The target was an Actinomycetes protein containing an SMP-30/Gluconolactonase/LRE-like region domain, and the starting design was a 69-residue minibinder with three strands and a long helix.

Target sequence: MSPLRSSTAIVATALAAALSLTPGAQAAAGLSAVSHPWTPTSTATSPTTSVTISTAYELPGDRVYPEGVAADPRTGDLYAGSYADGTIFKMTPGRRTAQVFLPAGADGRDTANGLKVDRAGRLWVTDSTTGVSVYDTRSRRLLARFDVPGQGATFVNDLAVAPDGSAYLTDSVRAVVYRVTPRQLARAAGGRATLTPRFDLGDALEPHAPDAFTLNGIVADPSGRYLLTADMTGGDLYRLDLASGAIRKVALRGGDMLHADGLESQDGRLWAVHNTANAISRWKVAKDGSAAHVEQRVTDEALRSRRRWRV

Starting design: MSRLEIDVEFSPDYPRIFVKYEPDDESVSAEVEFPNDDDPISYKELLILLVLLVKLLFGKIRQKEEKKS

Predicted complex (target, then binder):
């Protein structure tokens, strides 16, 4: 039994099912036997012919302006959140119209800011002023709500889920990273609890205005050793040691983290979205997380000079 | 009704992702082409880039709306 599929045929088939050429009626019928339409072909070679797969999603409502977006890598579903009212949309491969997955204001959610789907099929949704809500993606039920502690200004922004299932959430105003463990999630039992700070970067950050937005994007080391989080105002990246709690600035080469809104990581690479710079940067990260160097940076104006990137 | 379009092209020379978002009769789009080299993109990297492009696209739409008001 081969653990790997033929790269060209399997990739094209999986993407056709996932991206559907027509909504609903035809979609996955010929591909229902594929366990995961977006399954990676980790040893795949480039296709010998060009294959284009197109899909489109209609989002209910007029003038929908989402903020956060996440993918479920097991299903290919996309989730998009409205910062304006907390609505969550779900875009399922093979369906033309996005589902209102969670309506505006449900469970006291005022905004939908950072979104993540974890390996257990949970959707994590940060609410910038209140904390985080966690949902089962299959049933849409609230699994827990965790509120920011205390009084004062707060902005819960992005999150990462570590290999042990713990979630780590950035607060852009307080310069802290909260943690929610699997035990805390289970103990909440569909109710409410309070977020617990795990890291306080107040002394580590460069000087900034009291209300400046600092921590934003965050990623977890797949071996569970550290987190990386960006200070979008100072332009720095920090390594947070999960065992010791130590906080260290990452040695960056070739660029910075100014305006970094979102971070994603995979296989020793880090991607950052620089929202006001309208750019995406890709970084190679040292295995221990101590250093990173930029491999590529793409902007709208620079895309054609590099001929492979447009924004 | 708002519309999100996604095109993914696999080719030997210029694999790419194209996204377009239309919150109304205006639209914004973004596109990434990958180098055709010895380091092919994985499915997980494809999803990461898709998420980042859509996020960038939503930011571009927001900037347009702020300028109108």

The binder's first strand paired backbone to backbone with the target strand running from V51 to L59. Its helix lay across the target's V69, E264, W271 and V273 and ended near Y65 and E67. All the complexes described here were modeled, so both the structures and the binding outcomes are predictions, not measurements.

The first mutant changed Y to D at position 43, and the predicted effect was positive. In the binder's helix, Y43 had hydrogen-bonded to the backbone of target P73. The smaller, charged D43 gave that up and only grazed the target's S7, I10, V11 and A14, so the contacts did not explain the gain. This became the best design so far.

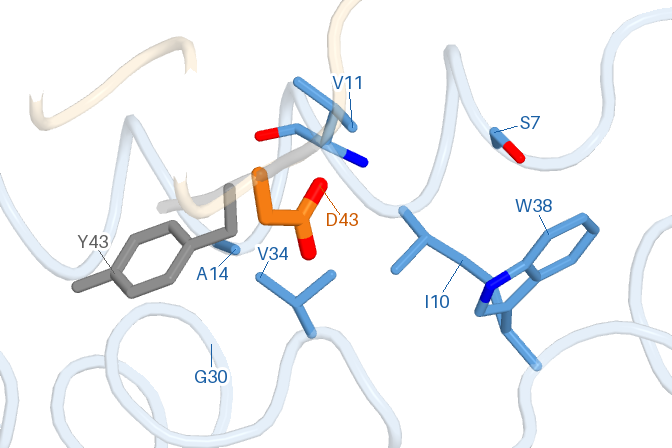
Y to D at position 43 near target S7, I10, V11 and A14, with the old side chain gray, the new one orange and target residues blue. Here and below, any dashes link polar atoms that lie close in one sampled model; the text goes by what most predictions agree on, which may be fewer bonds.

Changing G to K at position 59, further along the helix, was predicted to stabilize the complex. Glycine had hardly reached target N275. Lysine packed against it and formed salt bridges with the target's E67 and D261. The likely benefit was a positive charge placed between acidic groups, and lysine also generally suits a helix better than glycine. This replacement was kept too.

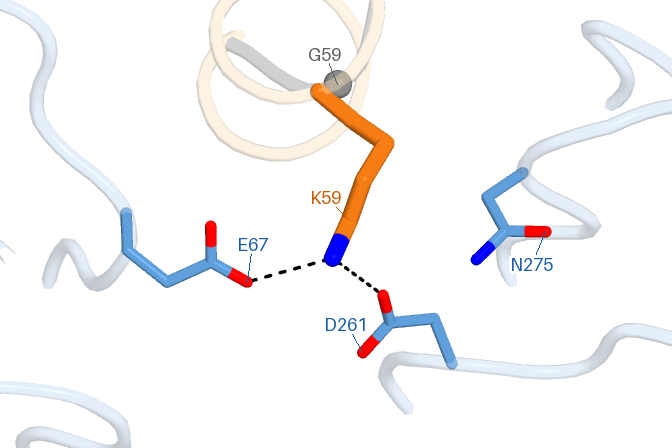
G to K at position 59, with target E67, D261 and N275.

The next mutant combined L to F at position 4, F to Y at position 10 and F to Y at position 34. It was expected to reduce affinity sharply. On the first strand, F4 added packing against target Y57 and M91, while Y10 traded target V11 and I53 for V51. In a loop, Y34 settled against target Q296. The binder shifted, however, and its S2 lost hold of target V64. The larger rings may have disturbed the fit, though none could be blamed individually.

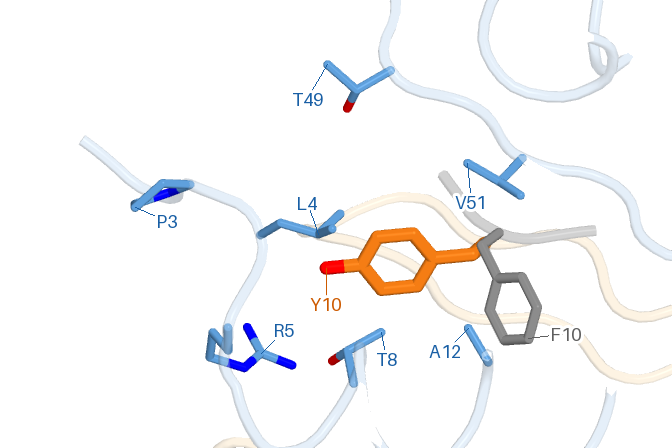
F to Y at position 10, with target residues including T8, A12, T49 and V51.

Together, D to S at position 37, L to A at position 46 and F to S at position 58 had a strongly negative predicted effect. The binder's loop position 37 had no stable contact either way, and helix position 46 lost only a faint touch on target V11. F58 had rested on target P66 and A80, whereas serine hydrogen-bonded to E67 in a shifted pose. Losing that aromatic packing was a plausible cause, but it was not tested alone.

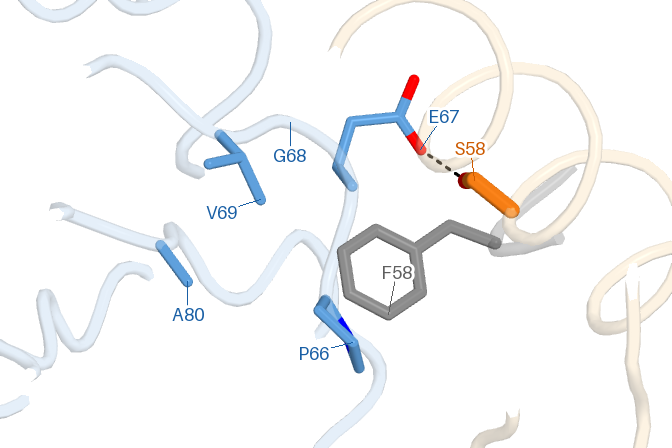
F to S at position 58, with target P66, E67, V69 and A80.

A mutant with L to I at position 4, K to M at position 20 and V to F at position 51 was predicted to destabilize the complex severely. It could not be placed reliably on the target, leaving its contacts unknown. Previously, the binder's L4 had paired with target Y57, its K20 had brushed R310, and its V51 had fitted against V69 and A71. A phenylalanine might have crowded that last spot, but this remained a guess.

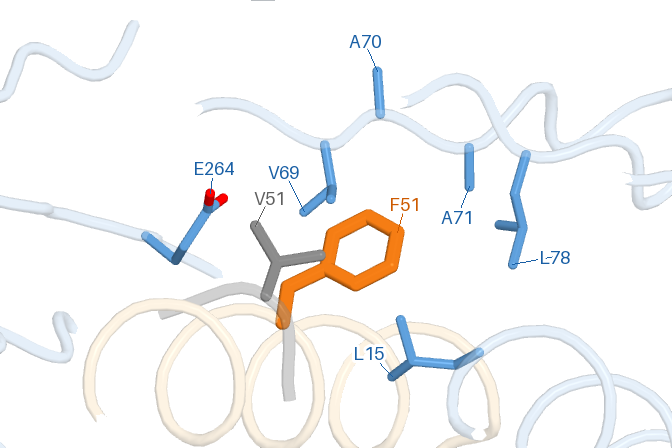
V to F at position 51, with target V69, A70, A71 and L78.

D to G at position 24, I to L at position 48 and L to I at position 49 were jointly expected to enhance affinity. The loop glycine gave up a salt bridge with target R63. In the helix, L48 kept target E264 and Q266 but left W271, against which I49 still packed. The binder moved, bringing its F58 onto target V69. Reshaping the greasy helix face may have improved its seating, and all three replacements entered the best design so far.

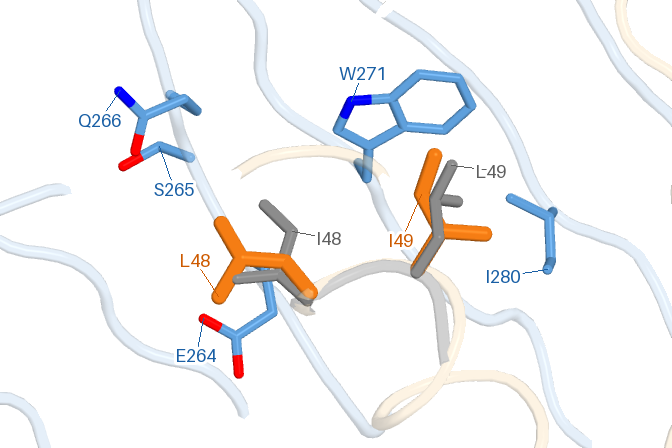
I to L at position 48 and L to I at position 49, with target E264, Q266 and W271.

With P to D at position 12, the predicted effect was neutral. The loop proline had packed on target T48 and T49, while aspartate only skimmed P37 and T49 as the pose shifted. That packing seemed dispensable, but the replacement was not adopted.

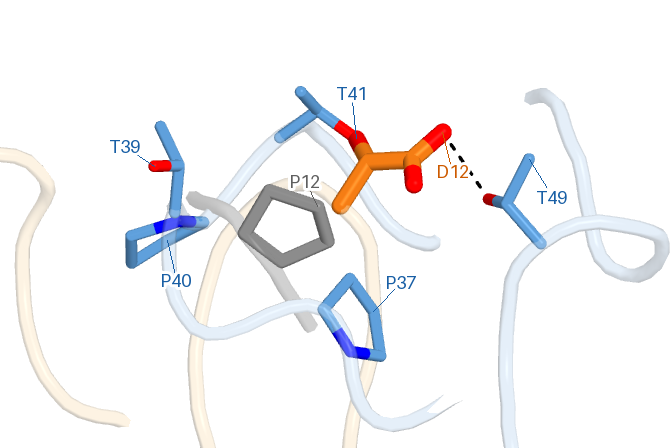
P to D at position 12, with the old binder laid onto the new pose near target P37 and T49.

Another mutant carried S to I at position 2, D to V at position 43 and I to M at position 61, and was expected to reduce affinity greatly. The binder's I2 kept its strand pairing with target L59 and added packing, but lost serine's hydrogen bond to V64. Its V43 barely met the target, and its M61 let go of target Y65. The binder also shifted, taking F58 off target V69. A looser grip along the helix may have contributed.

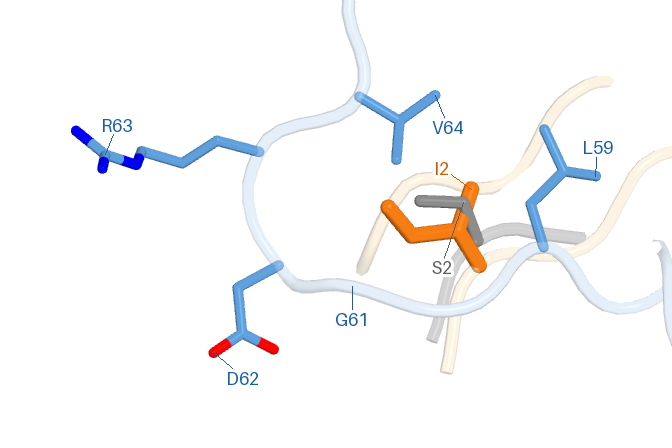
S to I at position 2, with target L59, D62 and V64.

Combining P to E at position 40, L to K at position 48 and E to M at position 65 left predicted affinity about the same. The loop's E40 retained a backbone hydrogen bond to target R269. The binder's K48 still packed on target E264 and added hydrogen bonds to S265 and Q266, while its M65 kept the packing on target Y65 but lost the hydrogen bond. Gains and losses may have cancelled, and the best design so far stood.

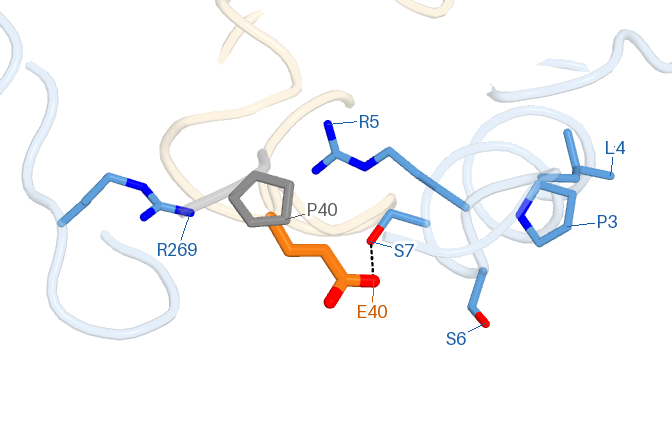
P to E at position 40, with target R269 and P3 through S7.

The mutant with F to K at position 10, P to L at position 23 and I to F at position 61 was predicted to stabilize the complex. The binder's K10 shed packing on target L15 and I53 but preserved the strand pairing. On the second strand, L23 leaned on target R63, where proline had met Y65, and the helix's F61 packed on Y65 as isoleucine had. Elsewhere, binder V51, L52 and K55 gained contacts with target A70, L263 and V69, respectively. A snugger helix could have outweighed the lost hydrogen bonds to target V64. The three were carried forward together, their separate contributions unknown.

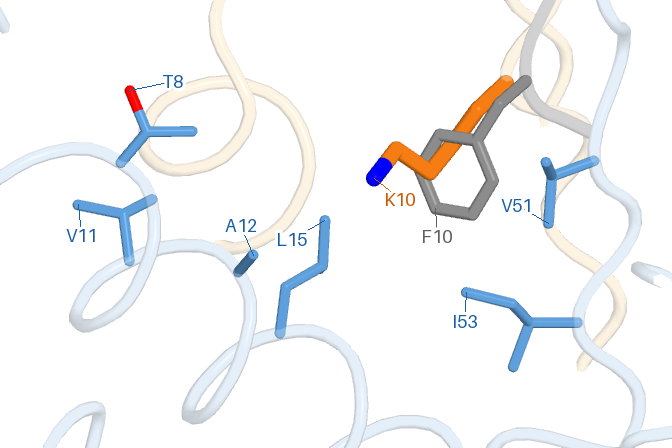
F to K at position 10, with target L15, V51 and I53.

For I to L at position 6, V to W at position 8 and D to V at position 43, the predicted effect was strongly negative. On the first strand, L6 behaved much like isoleucine at target T55, and W8 added packing on target V51 and I53. The helix's V43 reached target A14. Yet the pose moved, and binder S29 lost its backbone pairing with target L303. Tryptophan's bulk was one suspect, as was V43, which had now appeared in two poor mutants.

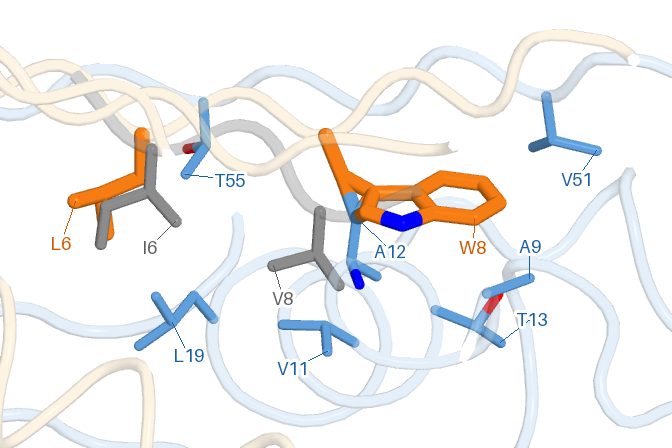
V to W at position 8 and I to L at position 6, with target residues including L19, V51 and T55.

Changing D to E at position 7 was predicted to leave stability essentially unchanged. Aspartate had hydrogen-bonded to target S54, and the longer glutamate lay against T52 instead. This strand position appeared to accept either acid, and D7 stayed.

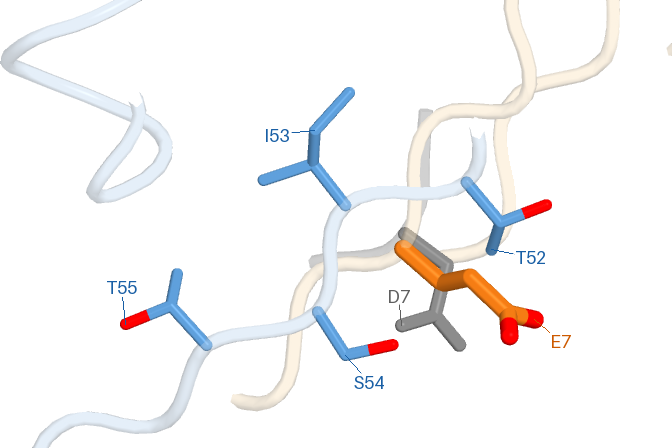
D to E at position 7, with target T52 and S54.

No real change in affinity was expected from S to G at position 2. Both residues paired with target L59 through the backbone, which probably explained why the side chain mattered little here. Serine was retained.

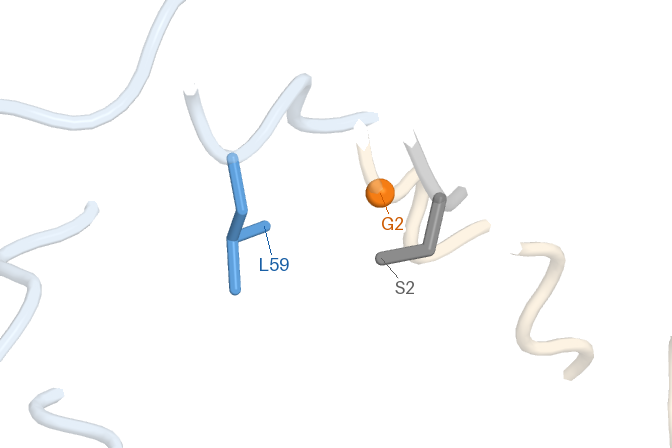
S to G at position 2, with target L59.

Reverting G to D at position 24 had a neutral predicted effect. It restored the loop's salt bridge with target R63, although binder S29 and A30 lost their contacts with target L303. This suggested that glycine alone had not driven the earlier gain. The reversion was not kept.

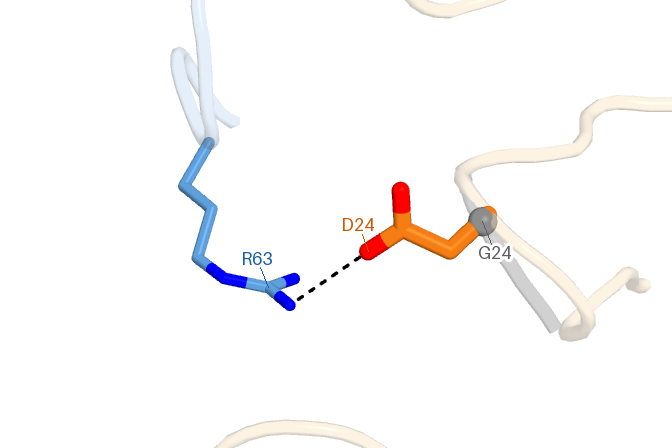
G to D at position 24, with target R63.

A mutant joining D to E at position 7, A to R at position 30 and Q to E at position 63 was predicted neither to stabilize nor to destabilize the complex. The binder's E7 touched target T52 and kept the bond to S54. On the third strand, R30 swapped packing on target L303 for a hydrogen bond to N278 and contact with D300, while the helix's E63 bonded to target N275. Binder E22 lost its salt bridge with target R308, so the new polar contacts may merely have offset such losses. None of these replacements was adopted.

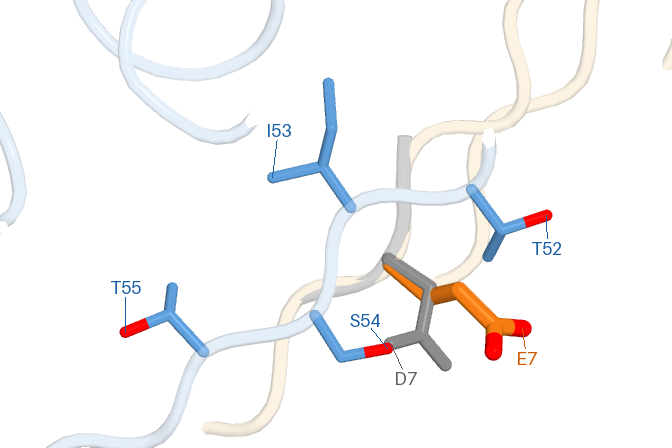
D to E at position 7, with target T52 through T55.

The best design overall carried K10, L23, G24, D43, L48, I49, K59 and F61. Its predicted binding was far better than the starting design's, and its interface was modeled with confidence.

Final design: MSRLEIDVEKSPDYPRIFVKYELGDESVSAEVEFPNDDDPISDKELLLILVLLVKLLFKKFRQKEEKKS

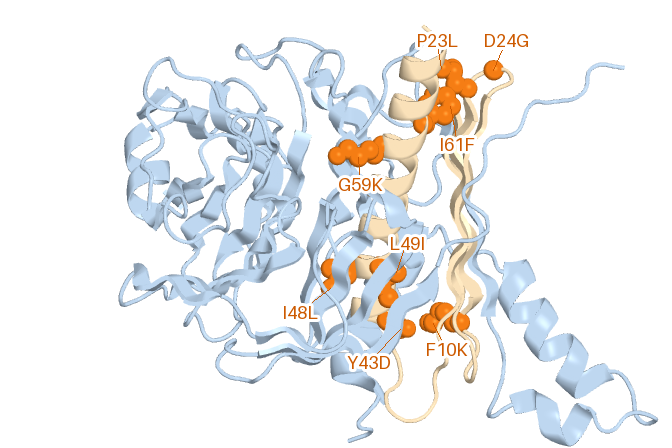
The final complex, with the target pale blue, the binder pale orange and side chains that differ from the start as orange spheres.

For this target, the predictions favored a binder whose positions 2, 4, 6, 8 and 10 paired by backbone with the target's V51 to L59 strand. They also favored a hydrophobic helix face: aliphatic side chains at binder positions 49, 51, 52 and 56 against target V69, W271 and V273, and phenylalanines at 58 and 61 against target P66 and Y65. The clearest single gains came from lysine at binder position 59, between target E67 and D261, and from aspartate in place of tyrosine at 43.

Extra polar contacts from binder positions 24, 30 and 63 brought no net predicted benefit. The choices to avoid were bulky aromatics at binder positions 4, 8 and 51, valine at 43 and serine at 58, although each was seen only alongside other replacements.